# Designing a minibinder for ribosomal protein L30

The starting design is a 93-residue helical minibinder set against a largely loop-built surface of 50S ribosomal protein L30 from Candidatus Woesearchaeota. All structures and binding outcomes here are computed predictions, not experimental measurements.

Target sequence: MAKKQKAQDQQVVGEDSTLKELRQKITDNKVVLGTERVLKALREQAVERVLVARNCPDQIRNDLVHYAALVNIPIITLGLNNEELGVFCKKNFFVSVLATQ

Starting design: NLLAKGYTPEQIERVGERVREINNKYAGEGDEEKQMDLILNDTFEVLKEVLGVKDKYKDAFKREMYRLMKEHPEMTFLQVLLLVLENAAKYAQ

The predicted pose of the binder on its target:
Amino acid sequence: MAKKQKAQDQQVVGEDSTLKELRQKITDNKVVLGTERVLKALREQAVERVLVARNCPDQIRNDLVHYAALVNIPIITLGLNNEELGVFCKKNFFVSVLATQ
Amino acid sequence: NLLAKGYTPEQIERVGERVREINNKYAGEGDEEKQMDLILNDTFEVLKEVLGVKDKYKDAFKREMYRLMKEHPEMTFLQVLLLVLENAAKYAQ
């Protein structure tokens, strides 16, 4: 089974559900933006899940994986790049990292 | 309209490349005011280097960027920047 094809096709469907939930969390002000604020929220165990842009730098992603694993929080990689995720969050700047609460 | 203001397509393309690099550099910053200030300061240096914008226009540039970004939350940073440059013959003088 081709990992690339299956992940891409199935992720499109799952991506829509994830983005819909993210939109609702943004509307409810239950989102934390930025690596440092996400790491702080993880330490406080106030995170439902971590979401990262498709092009999130490996260094940042690896740090998040490490700390999220310590508190058993899932990390989701979105199909959006950091520019698109910024627009999705209604920010003029790029967003690589966020967490829902 | 940017060509009418004397900027070449090559200059605009280079500004775009540098601005994307700048935005990527700060994309992990969660403090919005700090992030935007860093982006704007670095961006203005690119405008001086590539477009010849005079240093005395830095404060006016930043004020106009903040104003338009507040008015247009649907636009990316680069889209707002291009709008500011189209409206701002004074920055080239």

The binder's first two helices gather around target Phe93 and Phe94, and the loop between them makes backbone hydrogen bonds with target Thr35, Arg37 and Ser96. Binder Arg20 and Glu32 form salt bridges with target Glu83 and Lys91, respectively, while helices 3 and 4 and their connecting loop meet target Asn92. Each step modifies the running best and is compared with it.

## Step 1: E29M

With E29M, the modelled interaction gets stronger, and this becomes the running best. In the binder's first loop, Glu29 only grazes target Gly34. Methionine also brushes target Leu33, and binder Met36 gains contact with target Asn92. An uncharged chain may suit this nonpolar edge better, though the contacts are light.

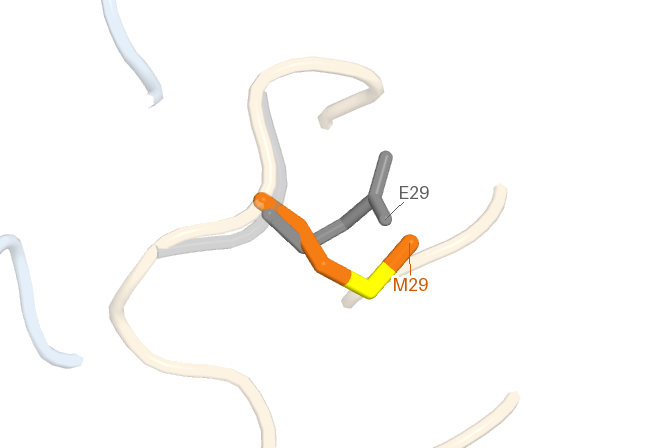
E29M, with the old side chain gray and the new one orange; target residues, blue in close-ups, are too distant to be drawn here. In every panel, a dashed line is a polar contact in that particular model; only those that persist from model to model count as bonds in the text.

## Step 2: D31E

D31E leaves predicted affinity about the same and is not kept. Loop residue Asp31 skims target Arg37, and the longer glutamate also skims target Glu36. Binder Gly28 adds a backbone hydrogen bond to target Thr35, but neither acid forms a salt bridge.

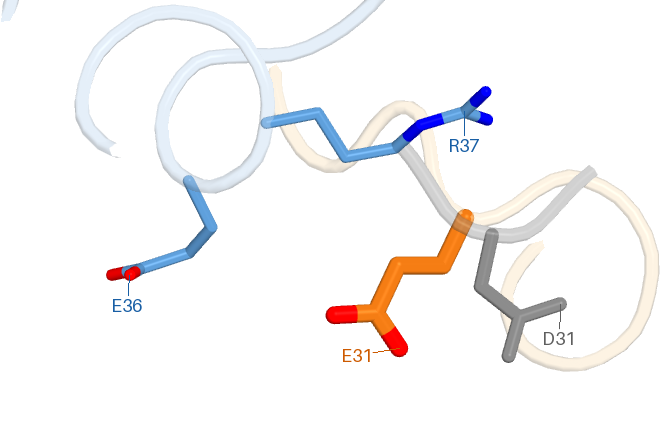
D31E beside target Glu36 and Arg37.

## Step 3: N23I and D31Y

Predicted affinity decreases sharply with N23I and D31Y, and both are dropped. Asn23, in helix 1, had rested against target Phe94, and Asp31 had lain near target Arg37. Both polar residues become larger and more hydrophobic, but the variant has no reliable placement to show which is responsible.

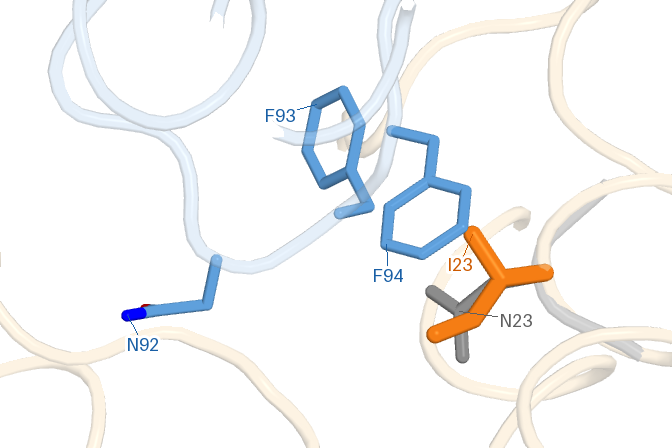
N23I laid onto the earlier pose, with target Asn92, Phe93 and Phe94.

## Step 4: R20L

R20L makes the modelled interaction much weaker and is discarded. Leucine cannot reproduce the salt bridge from helix 1 to target Glu83, and the binder's position becomes uncertain. That charge pair probably helps anchor the helix.

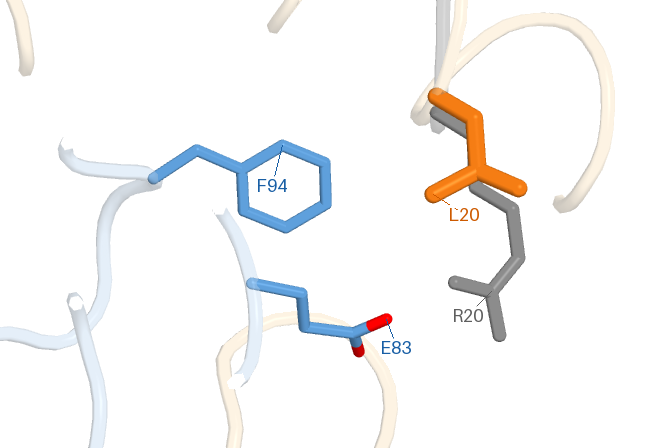
R20L laid onto the earlier pose, with target Glu83 and Phe94.

## Step 5: N23V and M29Y

Combining N23V with M29Y greatly decreases predicted affinity, so neither stays. A branched valine replaces the amide beside target Phe94, and a bulky ring replaces the flexible chain near target Leu33 and Gly34. Either could fit poorly; no dependable complex emerges to distinguish them.

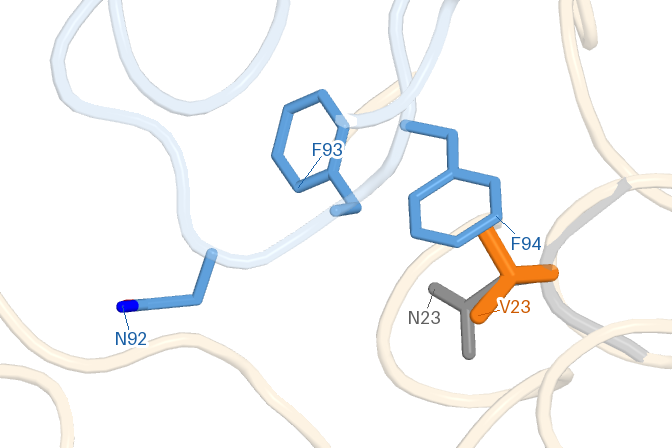
N23V laid onto the earlier pose, with target Asn92, Phe93 and Phe94.

## Step 6: G30R and V80Y

The modelled interaction gets far weaker with G30R and V80Y, which are set aside. Gly30 had bonded through its backbone to target Arg37, while Val80, in helix 4, had no consistent target contact. Arginine might repel target Arg37, or tyrosine might disturb the binder's fold, but the placement is too uncertain to tell.

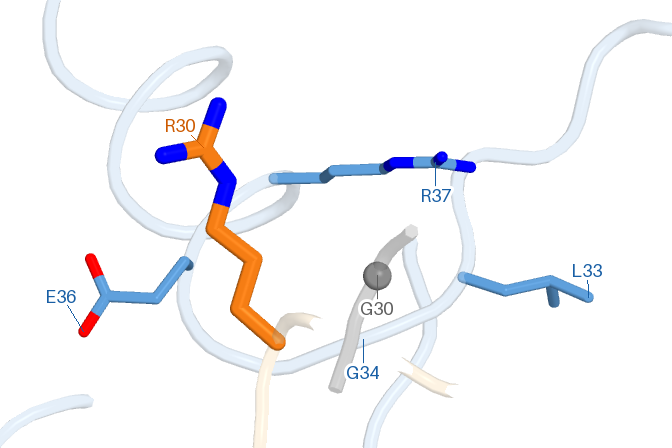
G30R with target Leu33, Gly34, Glu36 and Arg37.

## Step 7: N23Q and Q35L

N23Q and Q35L together increase predicted affinity, giving a new running best. Where Asn23 simply lay against target Phe94, the longer glutamine contacts target Phe93 and Phe94 and hydrogen-bonds to the backbone of target Asn92 and Phe94. In helix 2, Leu35 gives up Gln35's bond to the target Phe94 backbone but stays against target Phe93. The pair plausibly divides polar and nonpolar work well, though neither can be credited alone.

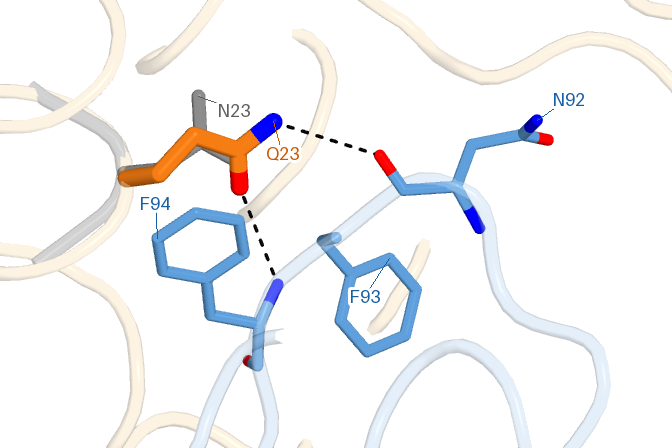
N23Q with target Asn92, Phe93 and Phe94.

## Step 8: N24T

Predicted affinity decreases with N24T, so Asn24 stays in helix 1. Threonine preserves the hydrogen bond to target Asn82 but loses contact with target Phe94, and binder Ala27 no longer rests on target Asn82. The hydrogen bond alone seems insufficient without the surrounding packing.

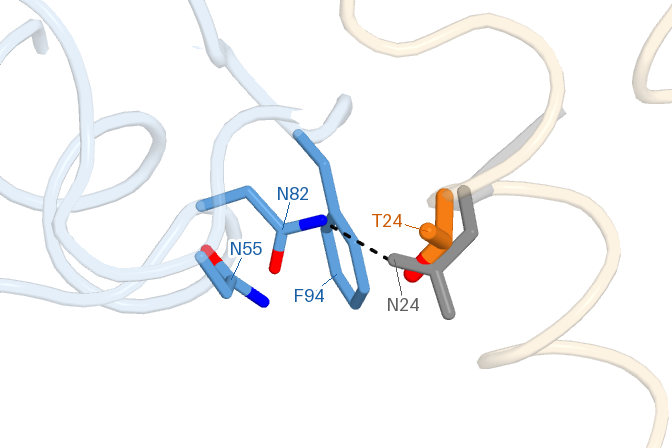
N24T with target Asn55, Asn82 and Phe94.

## Step 9: A27I

After A27I, the modelled interaction is far weaker, and alanine is retained. This loop residue nestles against target Asn82 and Phe94 while pairing its backbone with that of target Ser96. The variant cannot be placed reliably, probably because isoleucine is too large for so close an approach.

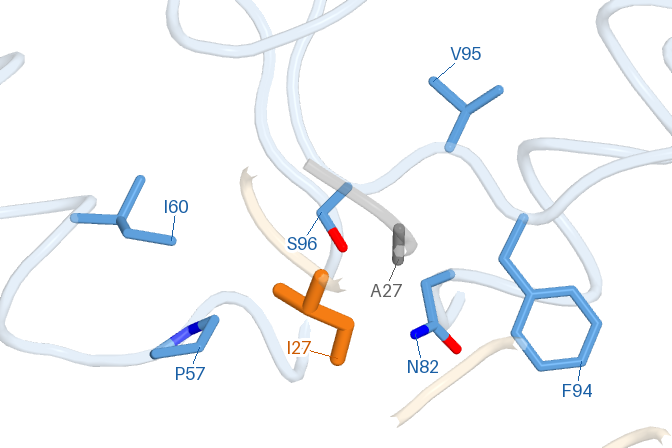
A27I among target Pro57, Ile60, Asn82, Phe94, Val95 and Ser96.

## Step 10: R20P and F77Y

R20P with F77Y brings a large decrease in predicted affinity and is not carried forward. Proline removes the salt bridge to target Glu83 and may distort helix 1. Tyrosine adds a hydroxyl in helix 4, where Phe77 by now only grazes target Asn92. The binder's placement is again uncertain, consistent with step 4, although tyrosine could contribute.

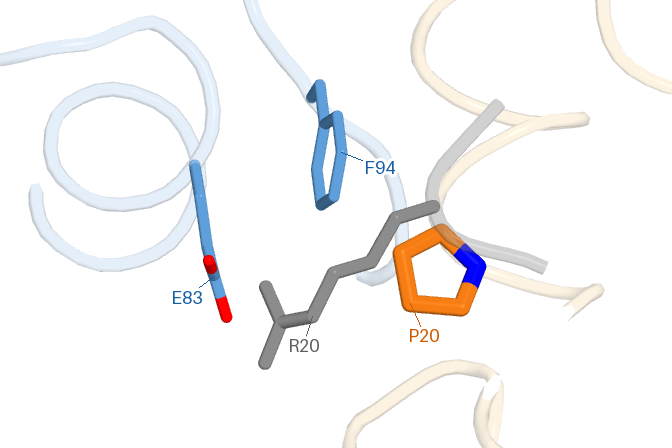
R20P with target Glu83 and Phe94.

## Step 11: L35F and F77Q

Introducing L35F and F77Q makes the modelled interaction much weaker, and both are dropped. Phe35 fails to hold leucine's contact with target Phe93, while Gln77 remains marginal at target Asn92. Binder Gln23 loses its bond to the target Asn92 backbone, and binder Glu32 its packing against target Lys91. New backbone bonds from binder Gly28 to target Thr35 and binder Met69 to target Asn92 do not compensate. The larger ring may fit poorly, or removing Phe77 may loosen the binder's core.

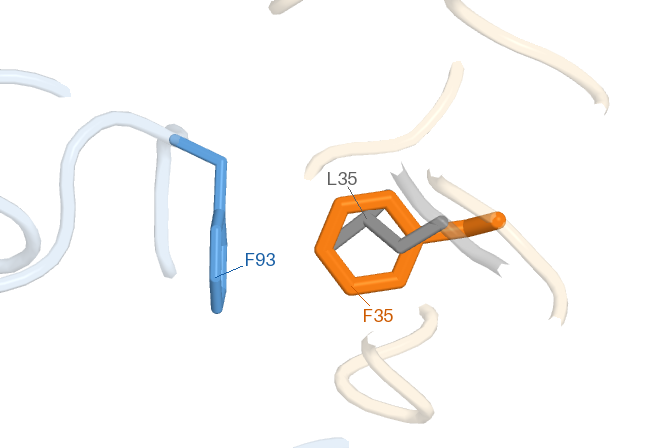
L35F beside target Phe93.

## Step 12: G28S

G28S increases predicted affinity and joins the running best. Serine makes the same backbone-to-backbone hydrogen bond with target Thr35 as glycine, so the contacts do not explain the gain. It may help by making the binder's loop less flexible.

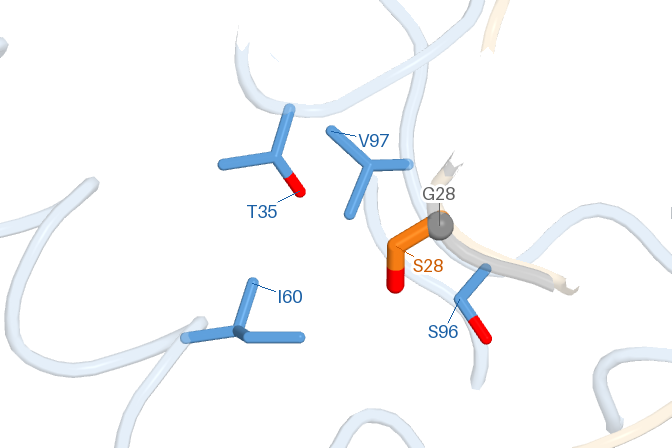
G28S with target Thr35, Ile60, Ser96 and Val97.

## Step 13: M29L and M75Y

With M29L and M75Y, both in loops, the modelled interaction gets weaker, so the methionines stay. Met29 now brushes only target Gly34, whereas leucine also brushes target Leu33 and Thr35. Tyr75, like Met75, hardly reaches target Asn92. These faint contacts do not account for the decline.

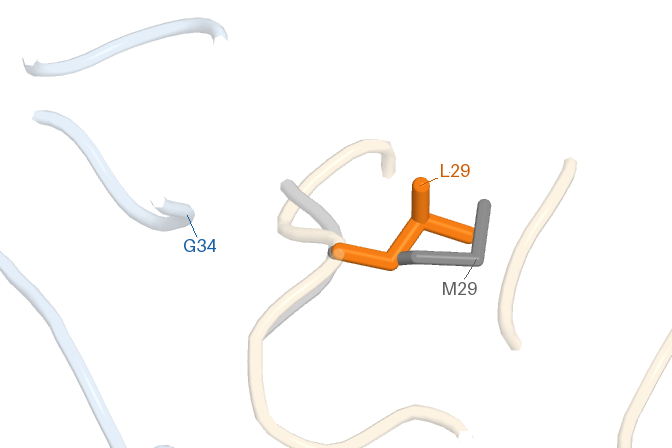
M29L near target Gly34.

## Step 14: E32P

Predicted affinity decreases steeply with E32P, which is discarded. Proline in helix 2 still meets target Phe93 but loses the salt bridge and packing with target Lys91. The binder shifts, breaking the bonds from its Gln23, Ala27 and Ser28 to the backbone of target Asn92, Ser96 and Thr35, respectively. Binder Glu33 gains contact with target Phe93 and binder His72 bonds to target Asn92, but binder Lys34 comes near the like-charged target Arg37. Both the lost charge and proline's rigidity may matter.

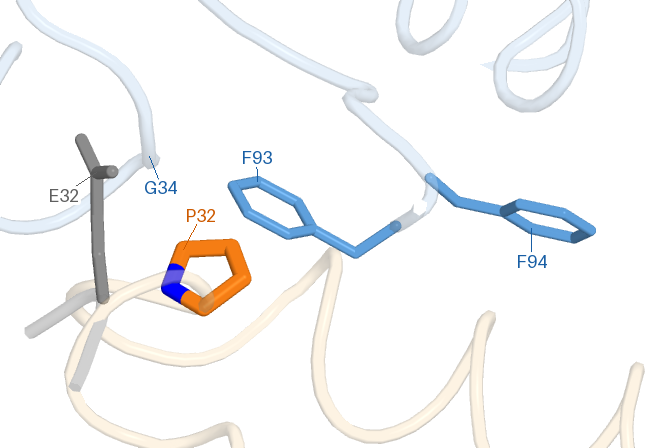
E32P with target Gly34, Phe93 and Phe94, the old binder laid onto the new pose.

## Step 15: M69L

The modelled interaction is essentially unchanged by M69L, and the running best keeps methionine. Both side chains lie against target Asn92 from helix 3, suggesting that either nonpolar shape serves.

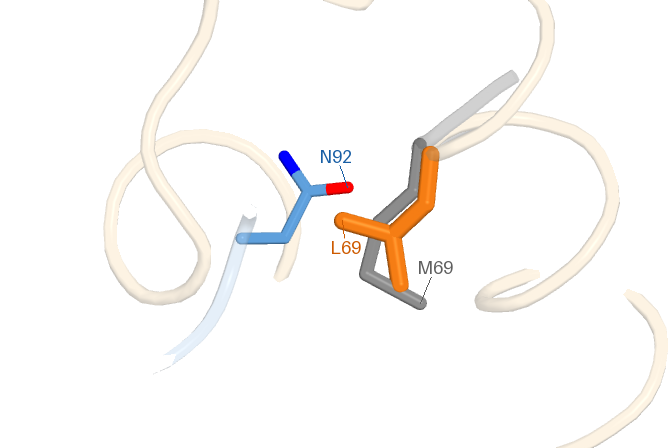
M69L beside target Asn92.

## Step 16: Q23N and E32M

Q23N and E32M together make the modelled interaction far weaker, and neither is kept. Asparagine shortens the side chain that had reached the backbone of target Asn92 and Phe94, and methionine cannot form a salt bridge with target Lys91. No trustworthy placement results. Earlier designs tolerate Asn23, which casts suspicion on the lost charge without isolating it.

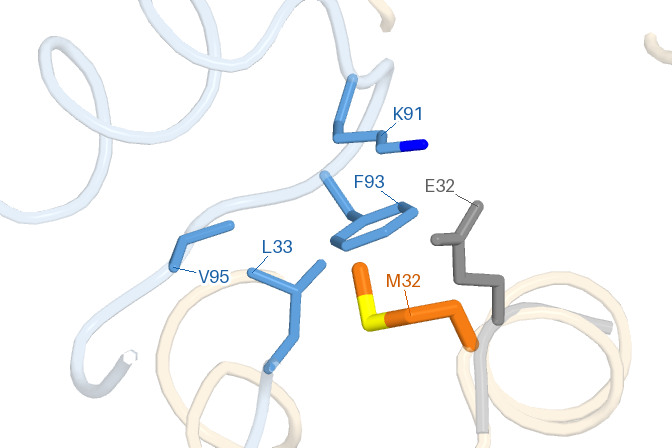
E32M laid onto the earlier pose, with target Leu33, Lys91, Phe93 and Val95.

## The resulting design

The overall best is the design from step 12, carrying N23Q, G28S, E29M and Q35L. Its predicted affinity is much higher than the starting design's, and its interface is modelled with confidence.

Final design: NLLAKGYTPEQIERVGERVREIQNKYASMGDEEKLMDLILNDTFEVLKEVLGVKDKYKDAFKREMYRLMKEHPEMTFLQVLLLVLENAAKYAQ

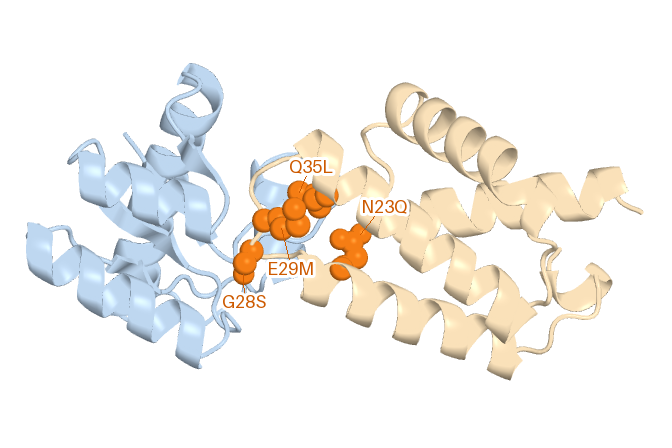
The final complex, with the target pale blue, the binder pale orange and the side chains that differ from the start as orange spheres.

## What this target wants from a binder

The predictions favor close packing around target Phe93 and Phe94, flanked by salt bridges from binder Arg20 to target Glu83 and binder Glu32 to target Lys91. Between them, they favor binder Gln23, long enough to bond to the target backbone, paired with a nonpolar Leu35. Binder Asn24 supplies both a hydrogen bond and packing, and Met36 rests against target Asn92 and Phe93.

In the binder's first loop, the predictions favor small residues whose backbone can approach the target: Ala27, Ser28 and Gly30. Methionine is preferred to glutamate at 29, while Asp or Glu at 31 and Met or Leu at 69 fare alike.

The clearest changes to avoid are removing either salt bridge, adding bulk at binder position 27 and replacing Asn24 with threonine. Branched hydrophobic residues at 23, arginine at 30 and phenylalanine at 35 are also suspect, though each appears only alongside another substitution.